# Side-chain changes in a minibinder against a LysR substrate-binding domain

A site built from helices, β-strands and loops poses a mixed chemical problem: a binder must cover nonpolar side chains while finding partners for the backbone groups and charges that it shields from water. The site examined here belongs to a LysR substrate binding domain-containing protein from Streptosporangiaceae. All structures and binding effects, however plausible, are predictions rather than measurements.

Target sequence: MPYAIAILAELSARHPAITVEIRSMNFVEQTYVLHRREVDAAFLRPPLPPGVRSLHLATGPRVACLPADDPLVARAPLTLAQLSDHVVVDVPIPELREWWDYWTVNPRPDGRPVRYGPMAGDMDALLSAVARGQAIAFLPAEARYDYTRRGVSYVDVTDLPLSTSALAWLTDHDHPPVTALIQAARAVLQRN

Starting minibinder, 64 residues: MSRAEFERALRRLEAFGSKLLRLSNGRRRLIVPTKVDGRESVYVLDFSPDSVGVDDPFTLFLRR

A model of the two together, with the target as the first chain:
Amino acid sequence: MPYAIAILAELSARHPAITVEIRSMNFVEQTYVLHRREVDAAFLRPPLPPGVRSLHLATGPRVACLPADDPLVARAPLTLAQLSDHVVVDVPIPELREWWDYWTVNPRPDGRPVRYGPMAGDMDALLSAVARGQAIAFLPAEARYDYTRRGVSYVDVTDLPLSTSALAWLTDHDHPPVTALIQAARAVLQRN
Amino acid sequence: MSRAEFERALRRLEAFGSKLLRLSNGRRRLIVPTKVDGRESVYVLDFSPDSVGVDDPFTLFLRR
């Protein structure tokens, strides 16, 4: 997640008395944690749930996540057309449909639907399905450095759209620690 | 973000009580002091030496 470390550092420098709880969440939790007030803010990847405000952090490429023994690994960089017959990891709840269809590029540019297969609610389940040769996935490009797994290879795909990352919070946020976080984020973005 | 800017951010977090380690597999570990339910705890971030981001490619959540 771009800038998250720098934003946390800036917040700590500006407001050393603010205690921050950090947690990673599965795909399902991201659909409800802001609205249920379980967290005050989240670093998310659009499309965002309704009713939140956001600050754009970065735009970057996506990559395909393939079984390491797939013959196409040796032929990278690829196109989406070369992956049209591959089964793609799916998500376990309908609340994730718009988000996941964005990430998988469903429908594809030729209008055909993605072939969804095994479901995953988190990154570990997703990478396990890929390592077992059951499906492919599409991830932010930084995954190739941060999510290494035996049996998984990351390949460039020339016609994958870019993706964005954002800091998100509820529309009504009179909460002073959230305001401090947003100000820290703006300061980091202005320097970069 | 540039490499230099990311490294400065890591040093700033260390100045405020975080711990940055280099693991035997070449990955880096950032240990961030936090609280969970009023008790002192840590949040651990493991990442590649080549990363200028975080280890969660889809989501990273902040909670207060």

Each candidate carried one change to the binder and was compared with the current lead, initially the starting design.

## Asp50Ile

Predicted affinity for the target after Asp50Ile was greatly reduced. The loop aspartate had rested against target Tyr145, but the candidate could not be placed reliably on the target, leaving the structural cause unclear. Asp50 was retained.

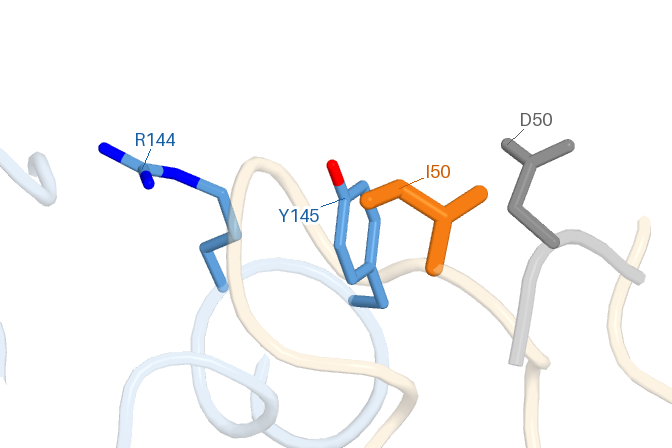
Asp50Ile, laid onto the earlier pose, with the old side chain gray, the new one orange, and target Arg144 and Tyr145 blue. In every panel, a dashed line is a polar contact in that particular model; the description keeps to bonds found in a majority of the models.

## Tyr43Leu

Relative to the current lead, Tyr43Leu was predicted to bind worse. Tyr43, in the binder's third strand, had lain against target Ile22 and Arg23. Leucine lacks its broad ring and hydroxyl, although no dependable binding geometry emerged to show what was lost. The tyrosine stayed.

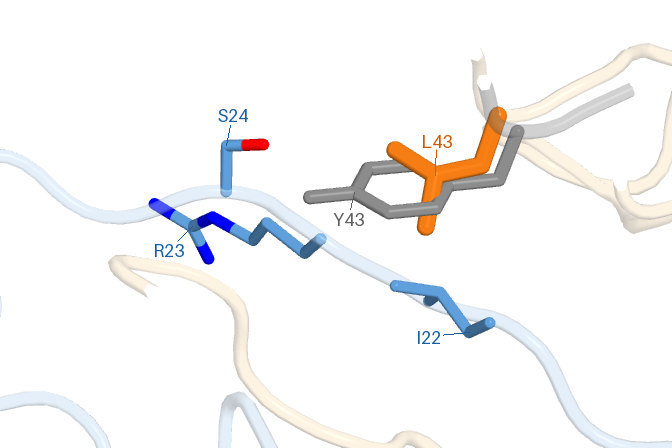
Tyr43Leu beside target Ile22, Arg23 and Ser24.

## Asp55Thr

Asp55Thr gave a predicted gain in affinity and became the current lead. The loop aspartate had touched target Asp146 and formed a backbone hydrogen bond to Tyr147. Threonine hydrogen-bonded to target Asp146 and the Glu142 backbone, while its own backbone bonded to Arg45 and Asp146. Nearby, binder Asp56 engaged target Tyr147 and binder Pro57 reached target Met25, although some packing on target Ile5 and Ala6 was lost. Replacing a carboxylate with a neutral hydrogen-bond donor plausibly suited this acidic patch.

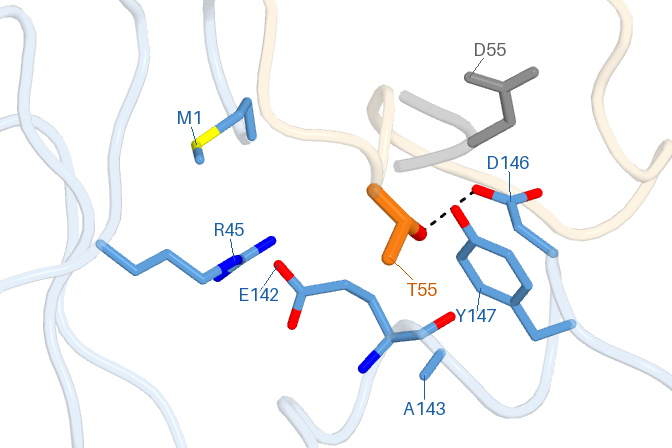
Asp55Thr among target Arg45, Glu142, Asp146 and Tyr147.

## Leu62Asn

The computed effect of Leu62Asn on binding was unfavorable, and the change was dropped. Leu62, in the fourth strand, had nestled among target Ile18, Val20, Pro177, Val178 and Leu181. Asparagine kept the backbone hydrogen bond to target Asp40 but touched only Pro177 of that group. Its polar amide was probably a poor match for such hydrophobic surroundings.

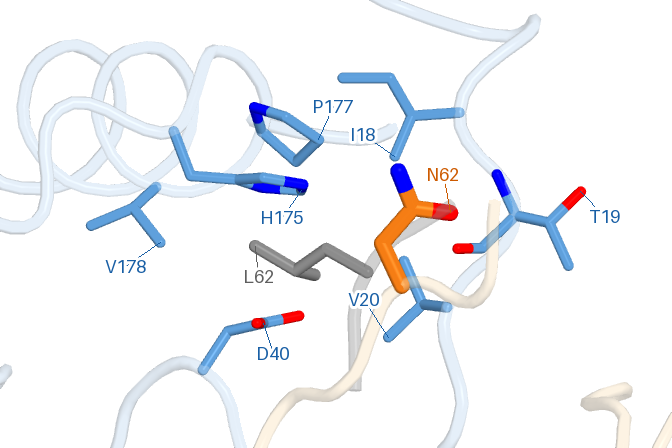
Leu62Asn with target Ile18, Val20, Asp40, Pro177 and Val178.

## Thr59Phe

Modelled affinity after Thr59Phe was essentially unchanged, so Thr59 remained. This fourth-strand threonine bonded to the backbone of target Arg23 through both its main chain and its hydroxyl. Phenylalanine preserved the main-chain bond and spread onto further target residues, including Glu29, Gln30 and Val33. The added packing may have merely offset the lost hydroxyl bond.

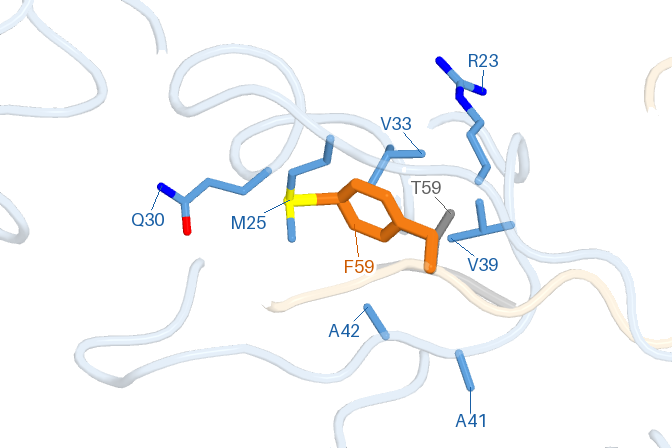
Thr59Phe near target Arg23, Met25, Gln30, Val33 and Val39.

## Arg64Ser

Arg64Ser was expected to bind better than the current lead and was carried forward. The C-terminal arginine had only grazed target Ala17, Pro176 and Pro177, and serine was similarly peripheral. Elsewhere, binder Leu10 regained target Ile5 and binder Tyr43 regained target Arg23, while binder Thr55 lost target Ala143. The local contacts did not explain the improvement, which may have been indirect.

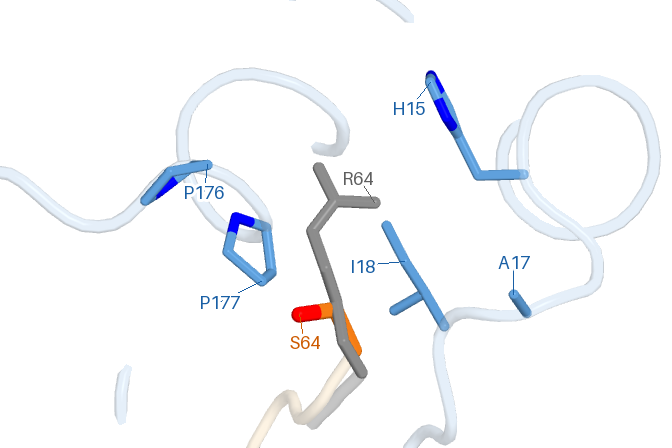
Arg64Ser beside target Ala17, Ile18, Pro176 and Pro177.

## Thr59Glu

Thr59Glu brought a predicted loss of affinity and was set aside. Glutamate hydrogen-bonded to target Gln30 and touched Leu44, but both bonds to Arg23 disappeared, along with packing on Met25 and Val39. Since the tolerated phenylalanine had kept the main-chain bond, disrupted strand pairing is a likely explanation.

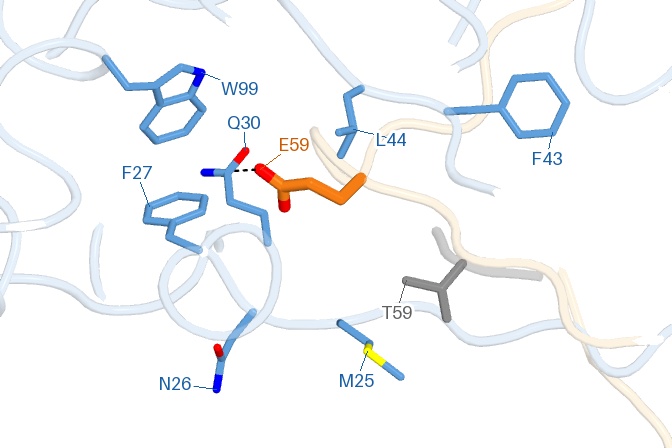
Thr59Glu, with the old binder laid onto the new pose, near target Met25, Gln30 and Leu44.

## Arg63Leu

When Arg63Leu was evaluated, the prediction for binding was unfavorable, and arginine was kept. At this end of the fourth strand, both residues made the same main-chain hydrogen bond with target Thr19, so the contacts offered no explanation.

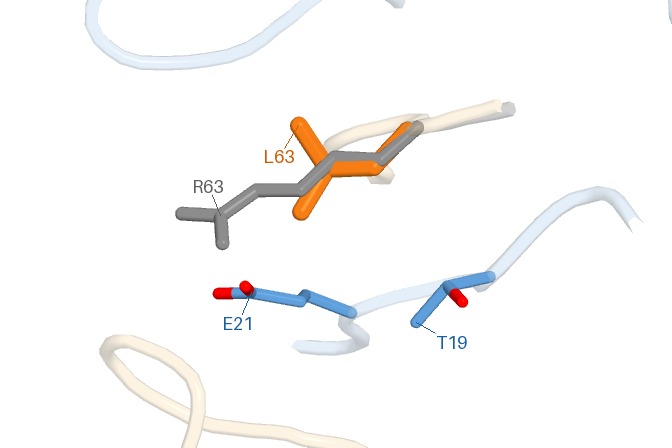
Arg63Leu alongside target Thr19 and Glu21.

## Arg12Ala

Computed affinity after Arg12Ala was reduced. From the binder's helix, Arg12 had lain against target Ala9 and formed a salt bridge with Glu10, despite the nearby positive charge of target Arg191. Alanine scarcely reached Ala9 and could form no ion pair. The bridge and packing apparently outweighed any repulsion, and Arg12 stayed.

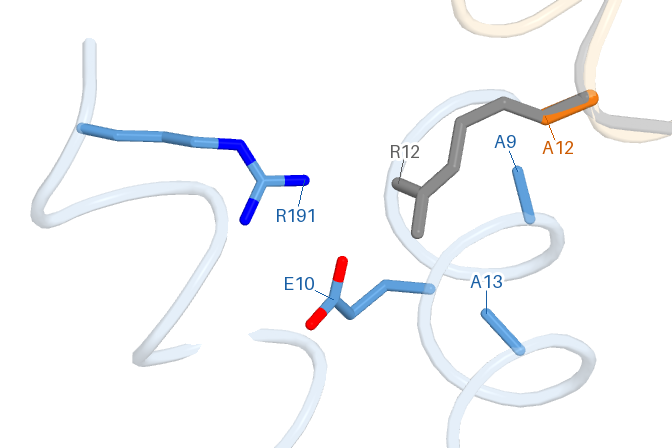
Arg12Ala with target Ala9, Glu10, Ala13 and Arg191.

## Phe61Arg

Compared with the current lead, Phe61Arg was predicted to bind better, and it was adopted. Both fourth-strand residues paired with the backbone of target Glu21 and packed against that residue, but arginine gave up a contact with Asp40. A positive charge may suit these acidic neighbors better than an aromatic ring, although no salt bridge appeared.

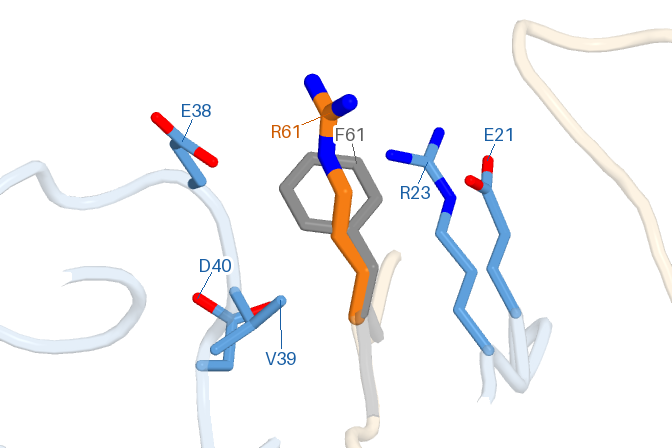
Phe61Arg near target Glu21, Arg23, Glu38 and Asp40.

## Phe16His

Phe16His yielded parity in predicted affinity and was not taken up. On the binder's helix, histidine covered target Ser12 and Ala13 just as phenylalanine had, suggesting that these small residues accept either ring despite the difference in polarity.

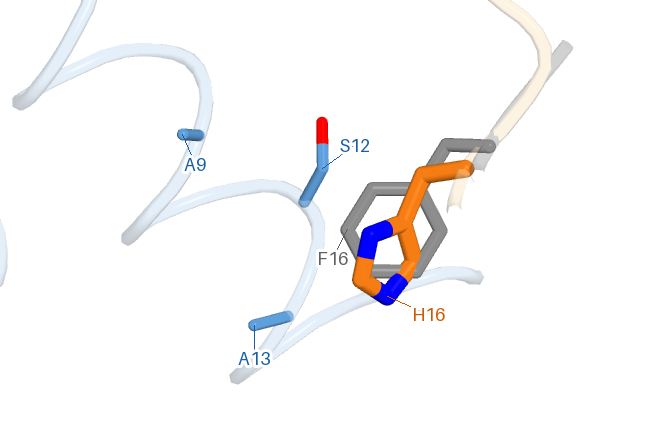
Phe16His beside target Ala9, Ser12 and Ala13.

## Leu60Tyr

The modelled effect of Leu60Tyr on binding was unfavorable, so leucine was retained. Leu60 pointed from the fourth strand toward target Leu8, Phe43 and Leu181. Tyrosine kept these contacts and the strand pairing, reached target Val20 and Ile22, and hydrogen-bonded to the Ala4 backbone. Contacts also shifted elsewhere: binder Glu5 gained a salt bridge to target Arg191, while binder Leu13, Asp56 and Pro57 lost packing. The larger, more polar side chain may have fitted only at a cost to the surrounding interface.

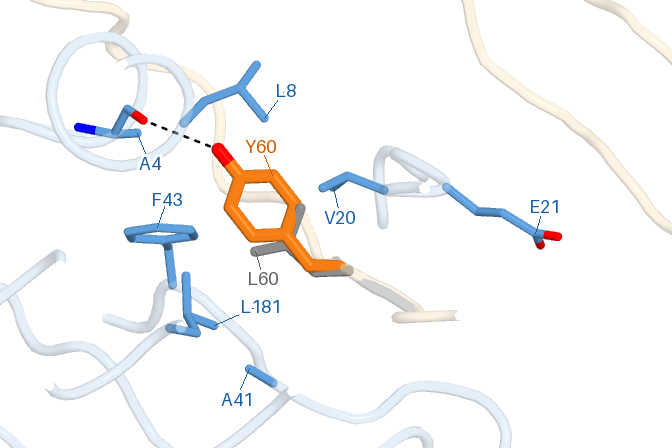
Leu60Tyr among target Ala4, Leu8, Val20, Phe43 and Leu181.

## Tyr43Met

Predicted affinity fell sharply after Tyr43Met, and the current lead stood. Tyrosine by then spanned target Ile22, Arg23 and Ser24, whereas methionine reached only Ile22. Together with the leucine result, this suggested that a nonaromatic hydrophobic chain cannot replace tyrosine's flat coverage of this stretch.

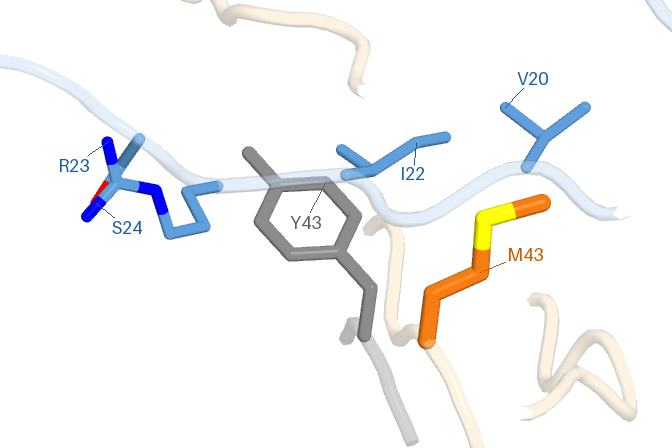
Tyr43Met with target Val20, Ile22, Arg23 and Ser24.

## Val32Ile

Val32Ile was expected to bind better than the current lead and replaced it. In the second strand, both residues touched target Ile22. Isoleucine keeps the β-branching that suits a strand and adds one carbon, which may have tightened the existing contact.

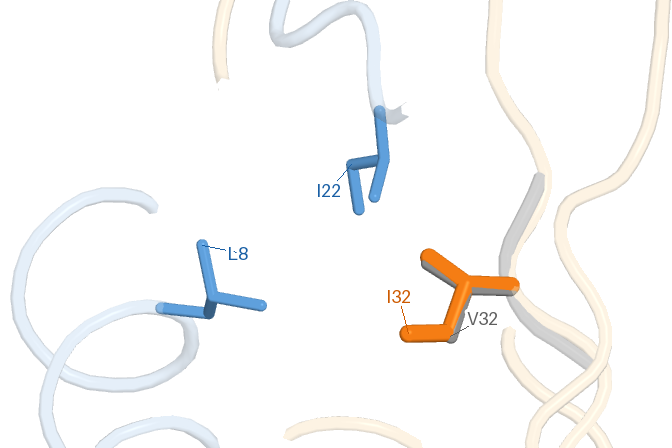
Val32Ile near target Leu8 and Ile22.

## Leu45Phe

Leu45Phe produced a predicted affinity gain and was kept. The third-strand leucine had only brushed target Ile5, whereas phenylalanine settled against it. Binder Leu13 lost its own contact with Ile5, and binder Leu60 gained one with target Ile22. The ring probably filled space that leucine had left open.

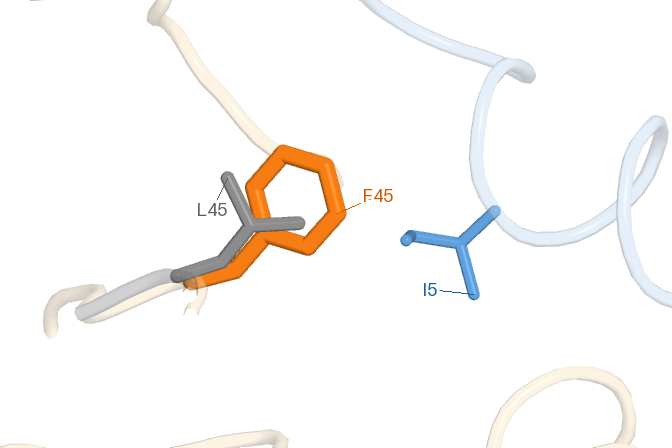
Leu45Phe beside target Ile5.

## Arg63Gly

The computed effect of Arg63Gly on binding was neutral, and Arg63 remained. Glycine preserved the main-chain pairing with target Thr19 and added a backbone hydrogen bond to it, while binder Lys35 lost contact there. Arginine's side chain thus seemed dispensable, and the earlier loss may have reflected a penalty specific to leucine, such as exposed hydrophobic surface.

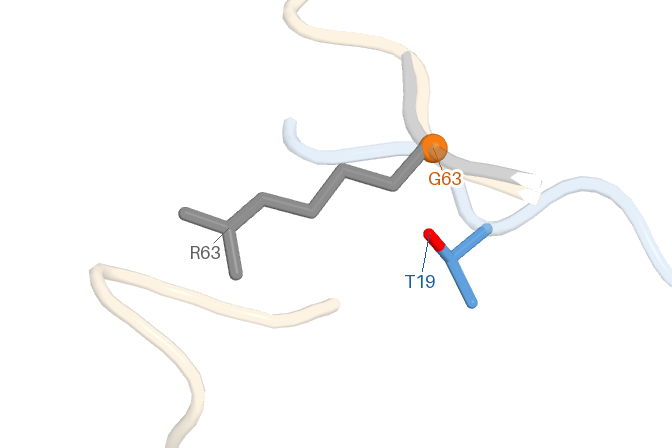
Arg63Gly alongside target Thr19.

## The resulting design

The best design combined Asp55Thr, Arg64Ser, Phe61Arg, Val32Ile and Leu45Phe, and was predicted to bind far better than the starting design.

Final sequence: MSRAEFERALRRLEAFGSKLLRLSNGRRRLIIPTKVDGRESVYVFDFSPDSVGVTDPFTLRLRS

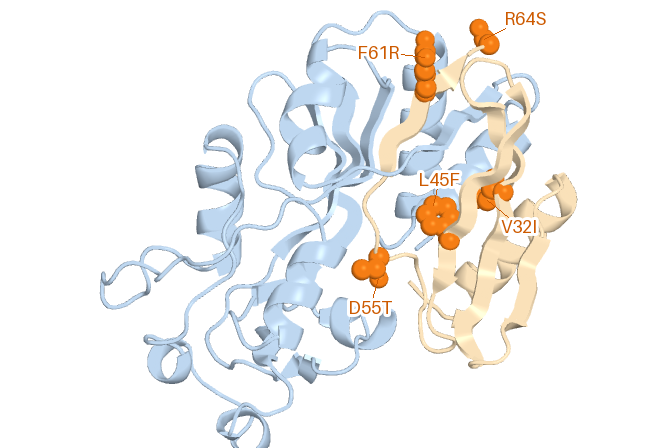
The final complex, with the target pale blue, the binder pale orange and the side chains that differ from the start as orange spheres.

## What the target favors

The predictions favor a binder whose fourth strand pairs with the target backbone at Thr19, Glu21 and Arg23 on one side and Asp40, Ala41 and Phe43 on the other. Along that strand, they favor leucines at positions 60 and 62 facing hydrophobic residues, arginine over phenylalanine at 61, and a residue at 59 that preserves the pairing. Elsewhere on the binder, they favor Ile32 and Tyr43 against target Ile22, Phe45 against target Ile5, Arg12 opposite target Glu10, and neutral Thr55 beside target Glu142 and Asp146. Position 16 accepted either ring tested, and serine was preferred to arginine at 64.

The predictions argue most strongly against isoleucine in place of Asp50 and methionine in place of Tyr43. They also disfavor leucine at 43 or 63, alanine at 12, glutamate at 59, tyrosine at 60 and asparagine at 62. Added bulk improved predicted binding where it modestly enlarged a side chain facing a target isoleucine, but a longer set of contacts was not in itself a sign of a better design.